Designing a minibinder against a bacterial sensory transduction regulator

The target is a bacterial sensory transduction regulator from the Bacteroidota/Chlorobiota group.

Target sequence, possibly a single domain: MSHLDYIRTVEDAFKKLGINPNDAKAPIQGAWIFKRGSATIRVMLNSTPTSEGEQKTLAMMAHISEMPRRKQRQFFRRLLEMNSSFITERFEIFDNEIYLTASRYLEGLDSDEVVDMMKEISETADFVDDRIKKEFADAFGPPQPKSKK

Starting minibinder: MTPEEKAALIAKLAAALIEAQKQVQELIEAYKQTGSKEVKKRIVARVKELIKLKWRLLIAYSRTKASN

The two are predicted to dock like this:
Amino acid sequence: MSHLDYIRTVEDAFKKLGINPNDAKAPIQGAWIFKRGSATIRVMLNSTPTSEGEQKTLAMMAHISEMPRRKQRQFFRRLLEMNSSFITERFEIFDNEIYLTASRYLEGLDSDEVVDMMKEISETADFVDDRIKKEFADAFGPPQPKSKK
Amino acid sequence: MTPEEKAALIAKLAAALIEAQKQVQELIEAYKQTGSKEVKKRIVARVKELIKLKWRLLIAYSRTKASN
């Protein structure tokens, strides 16, 4: 399957989500950006040389938060516990910030599977925004003053 | 981040990406000439760095965060 066939697979997934693929295209070939729920999701086709030829993947990345300033052990534990319940996605650290990343091999990938990945990453990002960040709200930003009452 | 700071970061990352792509292509040509396993290892390492640059560029391009 050619690189152009994989681009068409991703663009068909955008169409199934009601997103014009031309509106989602990023300034890098084989890359897209779209918003769903509270998340901005970055999508990229990658090819990496290996001893057996080329490893071709689809990857997605959504920013979750800055690095927490406090309660890092508890926050990372919570994210690691969530990772164990995912199939194609995981929380990770990239450039000292917290991201949700999804990836899989391109061989055999169809547009319905890409749609599922796009929905899953956006739903997980929303859950984190709605629940986990509120639970850990005091882990971020400067210390709050204790001047109230 | 100001629009000016965002544009400067994008330009810096785009220039770094162009240079990384050029280096990968030079290594591919060297591999074609030599068949060297060491050169192939350098291709793999440089492609990994190129992918990181692509992510940084996508992140910078799509960032809406204020610099407050």

The effect of each mutation is inferred from modelled complexes, so structures and outcomes alike are computed rather than measured.

With the starting design as the incumbent, the one to beat, what happens when candidate 1 makes Y61→R and K65→R in the binder's second helix?

Prediction: Binding is expected to stay about the same, and the incumbent is kept. Binder Y61 lies against target P27 and I33. Arginine instead hydrogen bonds to the P27 backbone and leans on target I28, while position 65 has no lasting partner either way. The pose shifts, bringing the first helix against target P49 and S51 as some second-helix contacts disappear. The gains and losses may simply cancel.

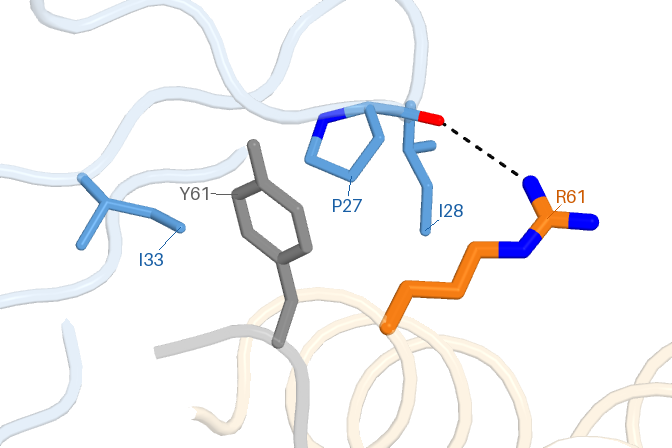
Y61→R beside target P27, I28 and I33, with the old side chain gray, the new one orange and target residues blue. These views use one predicted model apiece and draw its polar contacts as dashes; the discussion ignores those that don't recur across predictions.

How does candidate 2 fare with R56→S and I59→Q, also in the second helix?

Prediction: Predicted affinity falls sharply. Binder R56 forms a salt bridge with target D95 and rests against F94, while binder I59 fits against target R42, F94 and Y99. Serine loses the salt bridge, and both replacements only graze the target. This aromatic patch probably prefers nonpolar bulk with a positive charge beside it, but the loss cannot be divided between the mutations.

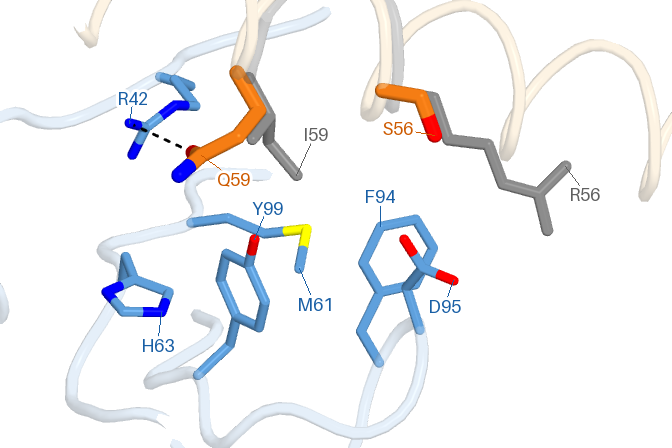
R56→S and I59→Q near target R42, F94, D95 and Y99.

What do V44→I and V47→N, earlier in that helix, do for candidate 3?

Prediction: Predicted affinity holds level, so neither is kept. Both binder valines touch target P49. Isoleucine at 44 loses that contact, while asparagine at 47 stays against target T48 and hydrogen bonds to the P49 backbone. The first helix also reaches target P49 and T50. Position 47 seems to accept a polar group that finds a backbone partner.

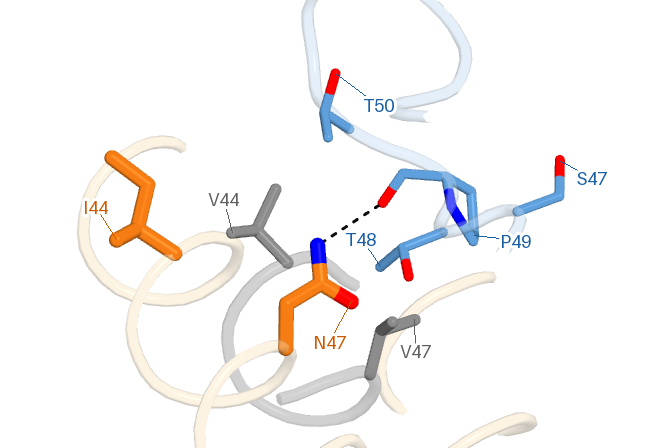
V44→I and V47→N alongside target S47, T48, P49 and T50.

Candidate 4 makes W55→M and L58→E in the second helix. What follows?

Prediction: This is expected to be a much weaker binder. Binder W55 spreads across the target's strands, touching R42, M44, A59, M60, M61 and F94; methionine reaches only M61 and F94. Binder L58 nestles among target I28, A31, I33, R42 and M44, of which glutamate keeps I28 and M44, and the pose shifts. Removing a broad ring and putting a charge on a largely nonpolar surface are both plausible causes.

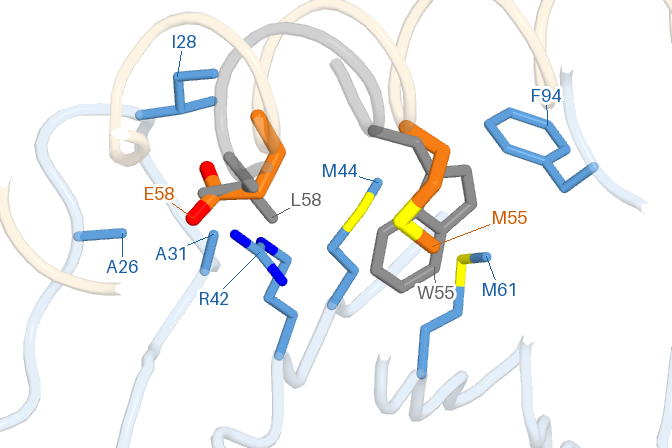
W55→M and L58→E with target I28, R42, M44, M61 and F94.

What about the smaller side chains of candidate 5, I43→T and I59→V?

Prediction: The pair is expected to neither help nor hurt. Threonine only brushes target P49, where binder I43 sits snugly. Valine at 59 gives up target F94 but holds R42 and Y99, and binder R63 gains a salt bridge to target E97. Set beside candidate 2, this suggests that position 59 can shrink a little while staying nonpolar, although that candidate also lacks R56.

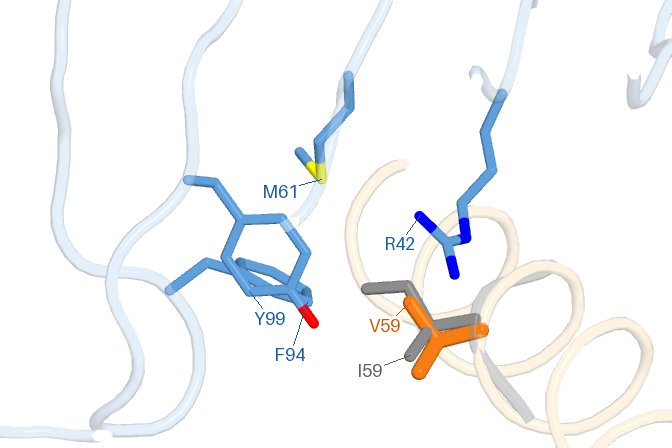
I59→V facing target R42, M61, F94 and Y99.

Where do Y61→V and S62→Q leave candidate 6?

Prediction: Modelled affinity is essentially unchanged. Valine keeps the tyrosine's contact with target P27 but loses I33. Glutamine gives up binder S62's hydrogen bond to target R42 and only skims P27 and I33. As in candidate 1, the pose shifts and the first helix meets target P49 and S51, which may compensate.

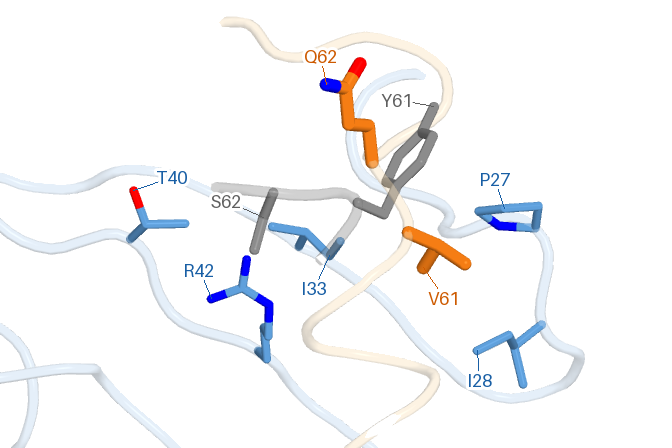
Y61→V and S62→Q near target P27, I33 and R42.

Candidate 7 combines R56→G, L58→M and Y61→W. Which way does it go?

Prediction: The combination is predicted to diminish binding. Methionine covers much of the leucine's patch, trading target M44 for A26, and tryptophan touches target P27 and I33 as tyrosine does. Glycine at 56 loses the salt bridge to target D95 and most of the contact with F94. Since glycine also tends to destabilize helices, it is the likeliest culprit, though it is not tested alone.

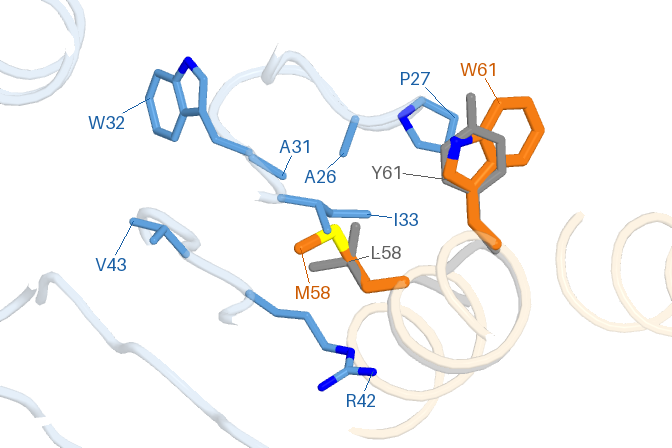
L58→M and Y61→W with target A26, P27, A31, I33 and R42.

What is the effect of L58→I and Y61→F in candidate 8?

Prediction: Expected binding is about equal to the incumbent's. Isoleucine meets the same target residues as leucine, and phenylalanine still lies against target P27 and I33. Elsewhere, the first helix gains target P49 and S51, while binder I51 leaves target N46. Nonpolar side chains of similar size appear interchangeable here, and the tyrosine hydroxyl seems dispensable.

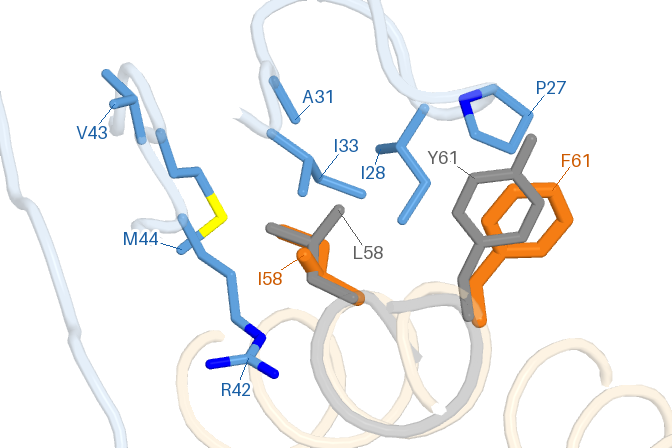
L58→I and Y61→F against target P27, I28, I33 and M44.

And if candidate 9 enlarges side chains along the second helix with V47→M, K54→F and L58→W?

Prediction: These mutations are expected to hurt badly. Binder position 47 keeps target T48 and P49, and position 54 keeps target M44. Tryptophan at 58, however, leaves target I28 and M44 for A26 and W32. Binder L57 loses target I28, and binder Y61 and S62 lose target I33. One reading is that the ring is too large for this site and pries its neighbours away.

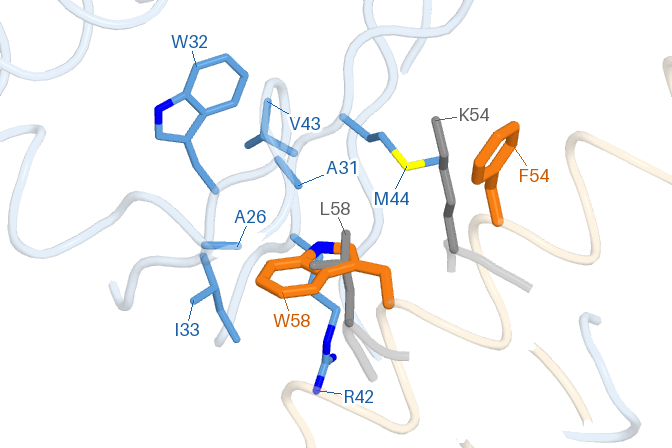
K54→F and L58→W near target A26, W32, I33 and M44.

What becomes of candidate 10, with R56→K, L58→G and I59→L?

Prediction: Computed affinity falls steeply. No reliable arrangement of the complex emerges, so there are no new contacts to interpret. Lysine and leucine are conservative replacements, whereas glycine removes the side chain that sits among target I28, I33 and M44. Suspicion falls on L58→G, but on chemical grounds only.

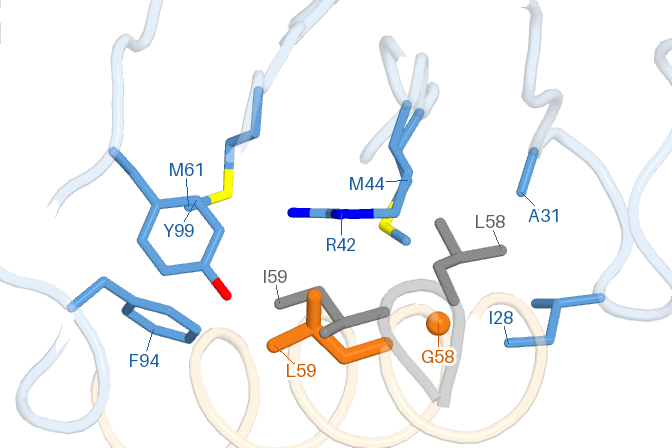
L58→G and I59→L with target I28, R42, M44, F94 and Y99.

How does the second helix take I43→R and V44→P in candidate 11?

Prediction: Predicted affinity hardly moves, and the starting design remains the incumbent. Arginine lies against target P49 as isoleucine does, presumably through its hydrocarbon stem, while proline loses the valine's contact with that residue. Proline usually disturbs a helix, and the contacts do not explain why it is tolerated here.

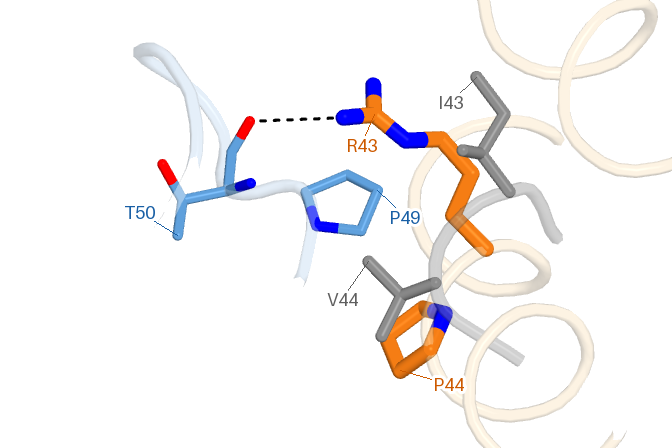
I43→R and V44→P beside target P49 and T50.

Candidate 12 pairs I28→K in the first helix with K65→L in the second. What is the result?

Prediction: Predicted affinity rises, and this candidate becomes the incumbent. Neither original residue has a lasting target contact. Now binder K28 forms a salt bridge with target E54, and binder L65 lightly brushes target I33. Binder K54 also gains hydrogen bonds to target N46 and the L45 backbone, while binder R63 pairs with target E97. A charge pair anchoring the first helix is an appealing explanation, but the mutations are not tested separately. Both are carried forward.

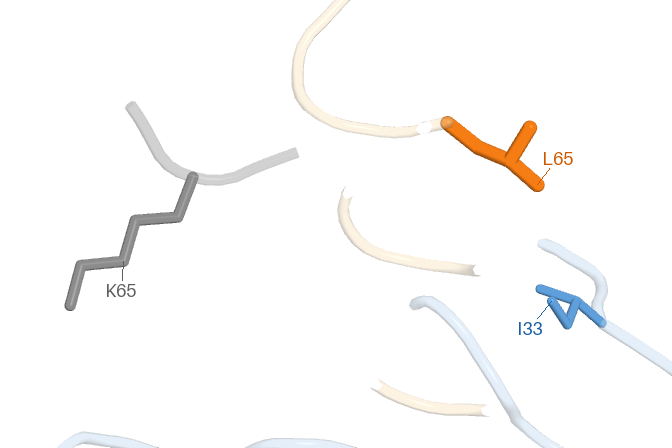
K65→L near target I33, with the earlier binder superimposed on the new pose.

What do L9→R and I18→Q in the first helix, with K41→A in the second, do in candidate 13?

Prediction: Binding is predicted to match the incumbent's, and the mutations are set aside. None of these positions steadily touches the target before or after, which is consistent with so little effect.

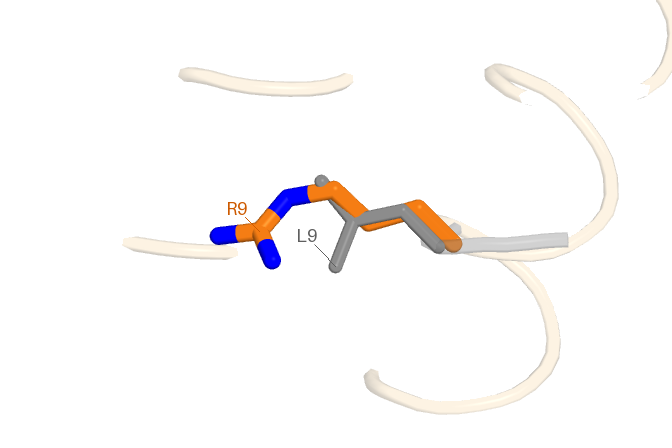
L9→R on the binder, with no target residue near enough to draw.

How does candidate 14 respond to I51→A, R56→H and L57→P in the second helix?

Prediction: A far weaker binder is expected. Alanine scarcely reaches target N46, the partner of binder I51. Histidine keeps target F94 but replaces the salt bridge to D95 with a hydrogen bond. Proline still touches target I28, as leucine does, yet may distort the helix in the middle of the interface. That would fit the neighbouring losses: binder K54 lets go of target L45, binder L58 of target M44, and binder I59 of target R42.

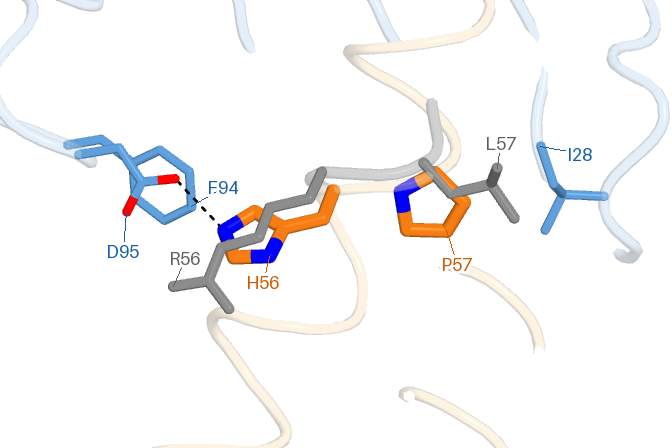
R56→H and L57→P with target I28, F94 and D95.

Candidate 15 joins I18→Q to S67→M, in the binder's tail. What changes?

Prediction: Very little happens to modelled affinity, and the incumbent stays. The old and new side chains alike make no lasting contact with the target, so the methionine's added nonpolar surface apparently goes unused.

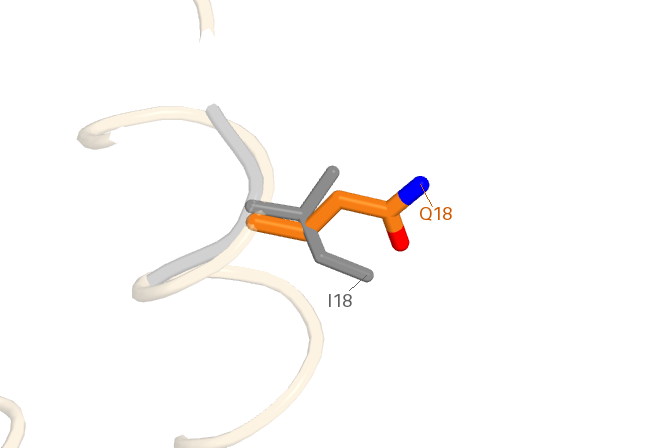
I18→Q on the binder, with no target residue within drawing range.

What happens when candidate 16 combines L9→R, I18→Q and V24→I, all in the first helix?

Prediction: The set is predicted to boost binding greatly, and all three pass into a new incumbent. Binder Q18, at a previously unengaged position, hydrogen bonds to the backbone of target P27 and rests against target I28. Binder A14 and L17 settle onto the same loop. Some second-helix contacts are given up, including binder L57 with target I28 and binder L58 with target A31.

Positions 9 and 24 still have no steady target partner, and Q18 has none in candidates 13 and 15, so the glutamine alone is not enough. Perhaps the larger I24 adjusts how the first helix sits, letting Q18 reach the loop. The contacts do not establish this, and candidate 13 also differs by K41→A, so the credit belongs to the combination.

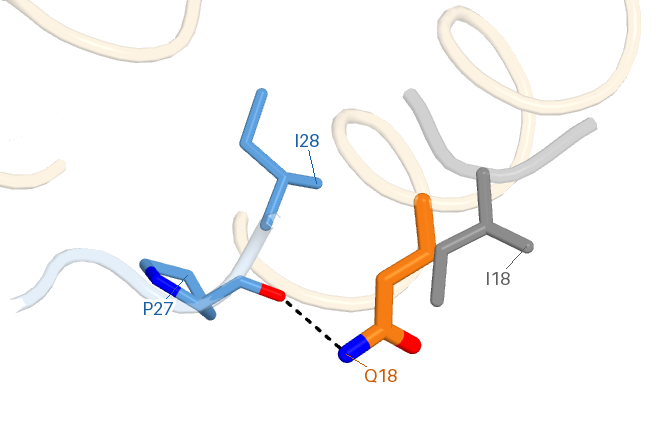
I18→Q beside target P27 and I28, with the earlier binder superimposed on the new pose.

Where do K54→M and A66→E, in the second helix, take candidate 17?

Prediction: Computed affinity stays about where it is, so neither is adopted. Methionine keeps the lysine's contact with target M44 but loses its hydrogen bond to N46. Binder A66 only grazes target K35, whereas glutamate hydrogen bonds to target T40. Binder L58 also loses target M44, and the exchanges appear to balance.

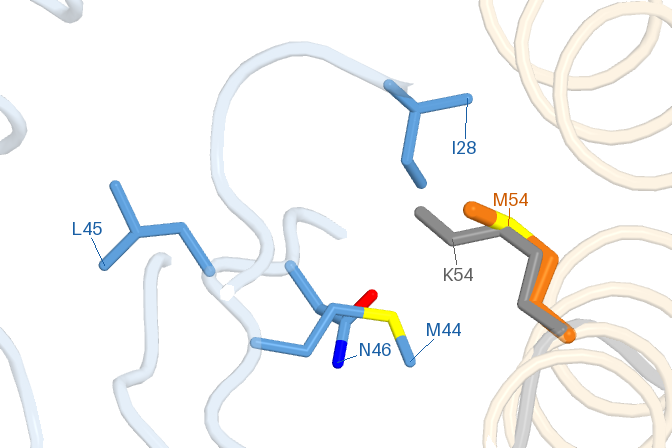
K54→M near target I28, M44, L45 and N46.

What do I51→A, R56→Q and S62→R mean for candidate 18?

Prediction: Together they are expected to hurt, and the binder is modelled on a different part of the target. The original residues engage target N46, F94, D95, I33 and R42. Now binder R62 meets target Q74 and forms a salt bridge with E135, while binder A51 and Q56 make only glancing contacts. The move probably reflects a poorer fit at the original site, for which a new salt bridge elsewhere does not make up.

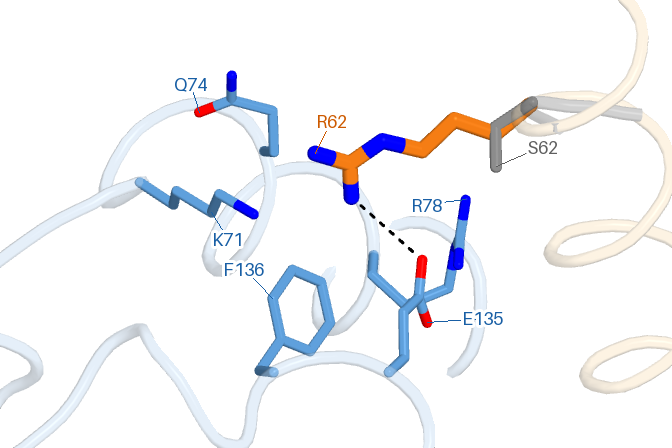
S62→R near target Q74, R78 and E135, with the earlier binder superimposed on the new pose.

The best design overall is candidate 16, which carries L9→R, I18→Q, V24→I, I28→K and K65→L. Its interface is modelled with confidence, and it is expected to be a much stronger binder than the starting design.

Final sequence: MTPEEKAARIAKLAAALQEAQKQIQELKEAYKQTGSKEVKKRIVARVKELIKLKWRLLIAYSRTLASN

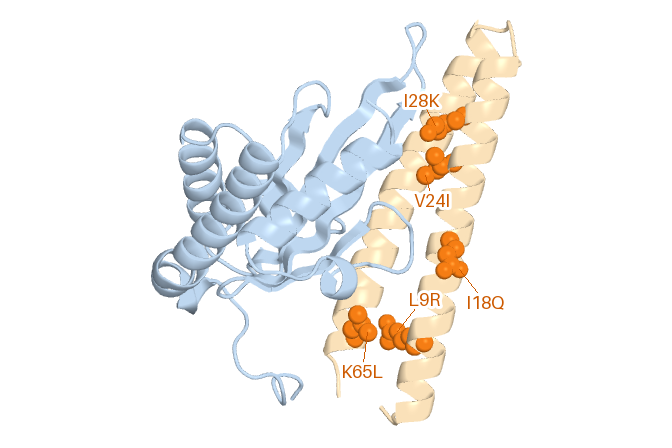
The whole final complex, with the target pale blue, the binder pale orange and the side chains that differ from the start as orange spheres.

What, then, does this target want? The predictions favor a nonpolar core on the binder's second helix. A broad aromatic W55 covers the target's strands around M44, M61 and F94. Leucine or isoleucine at 58 meets target I33, R42 and M44, and isoleucine or valine at 59 meets target R42 and Y99. Around this core they favor positive charges facing the target's acids: binder R56 with target D95, binder R63 with target E97, and binder K28 with target E54.

They also favor engaging the first helix, with binder A14, L17, Q18 and Q21 along the target's P27 to Q29 loop, where the glutamines can hydrogen bond to the backbone. Q18 makes its contact only in designs that also carry I24. Binder positions 43, 44, 47 and 61 appear more forgiving. The changes to avoid, judging from candidates that each carry several mutations, are shrinking W55, replacing R56, putting proline at 57, making 59 polar, and giving 58 a negative charge, a bulky ring or no side chain at all.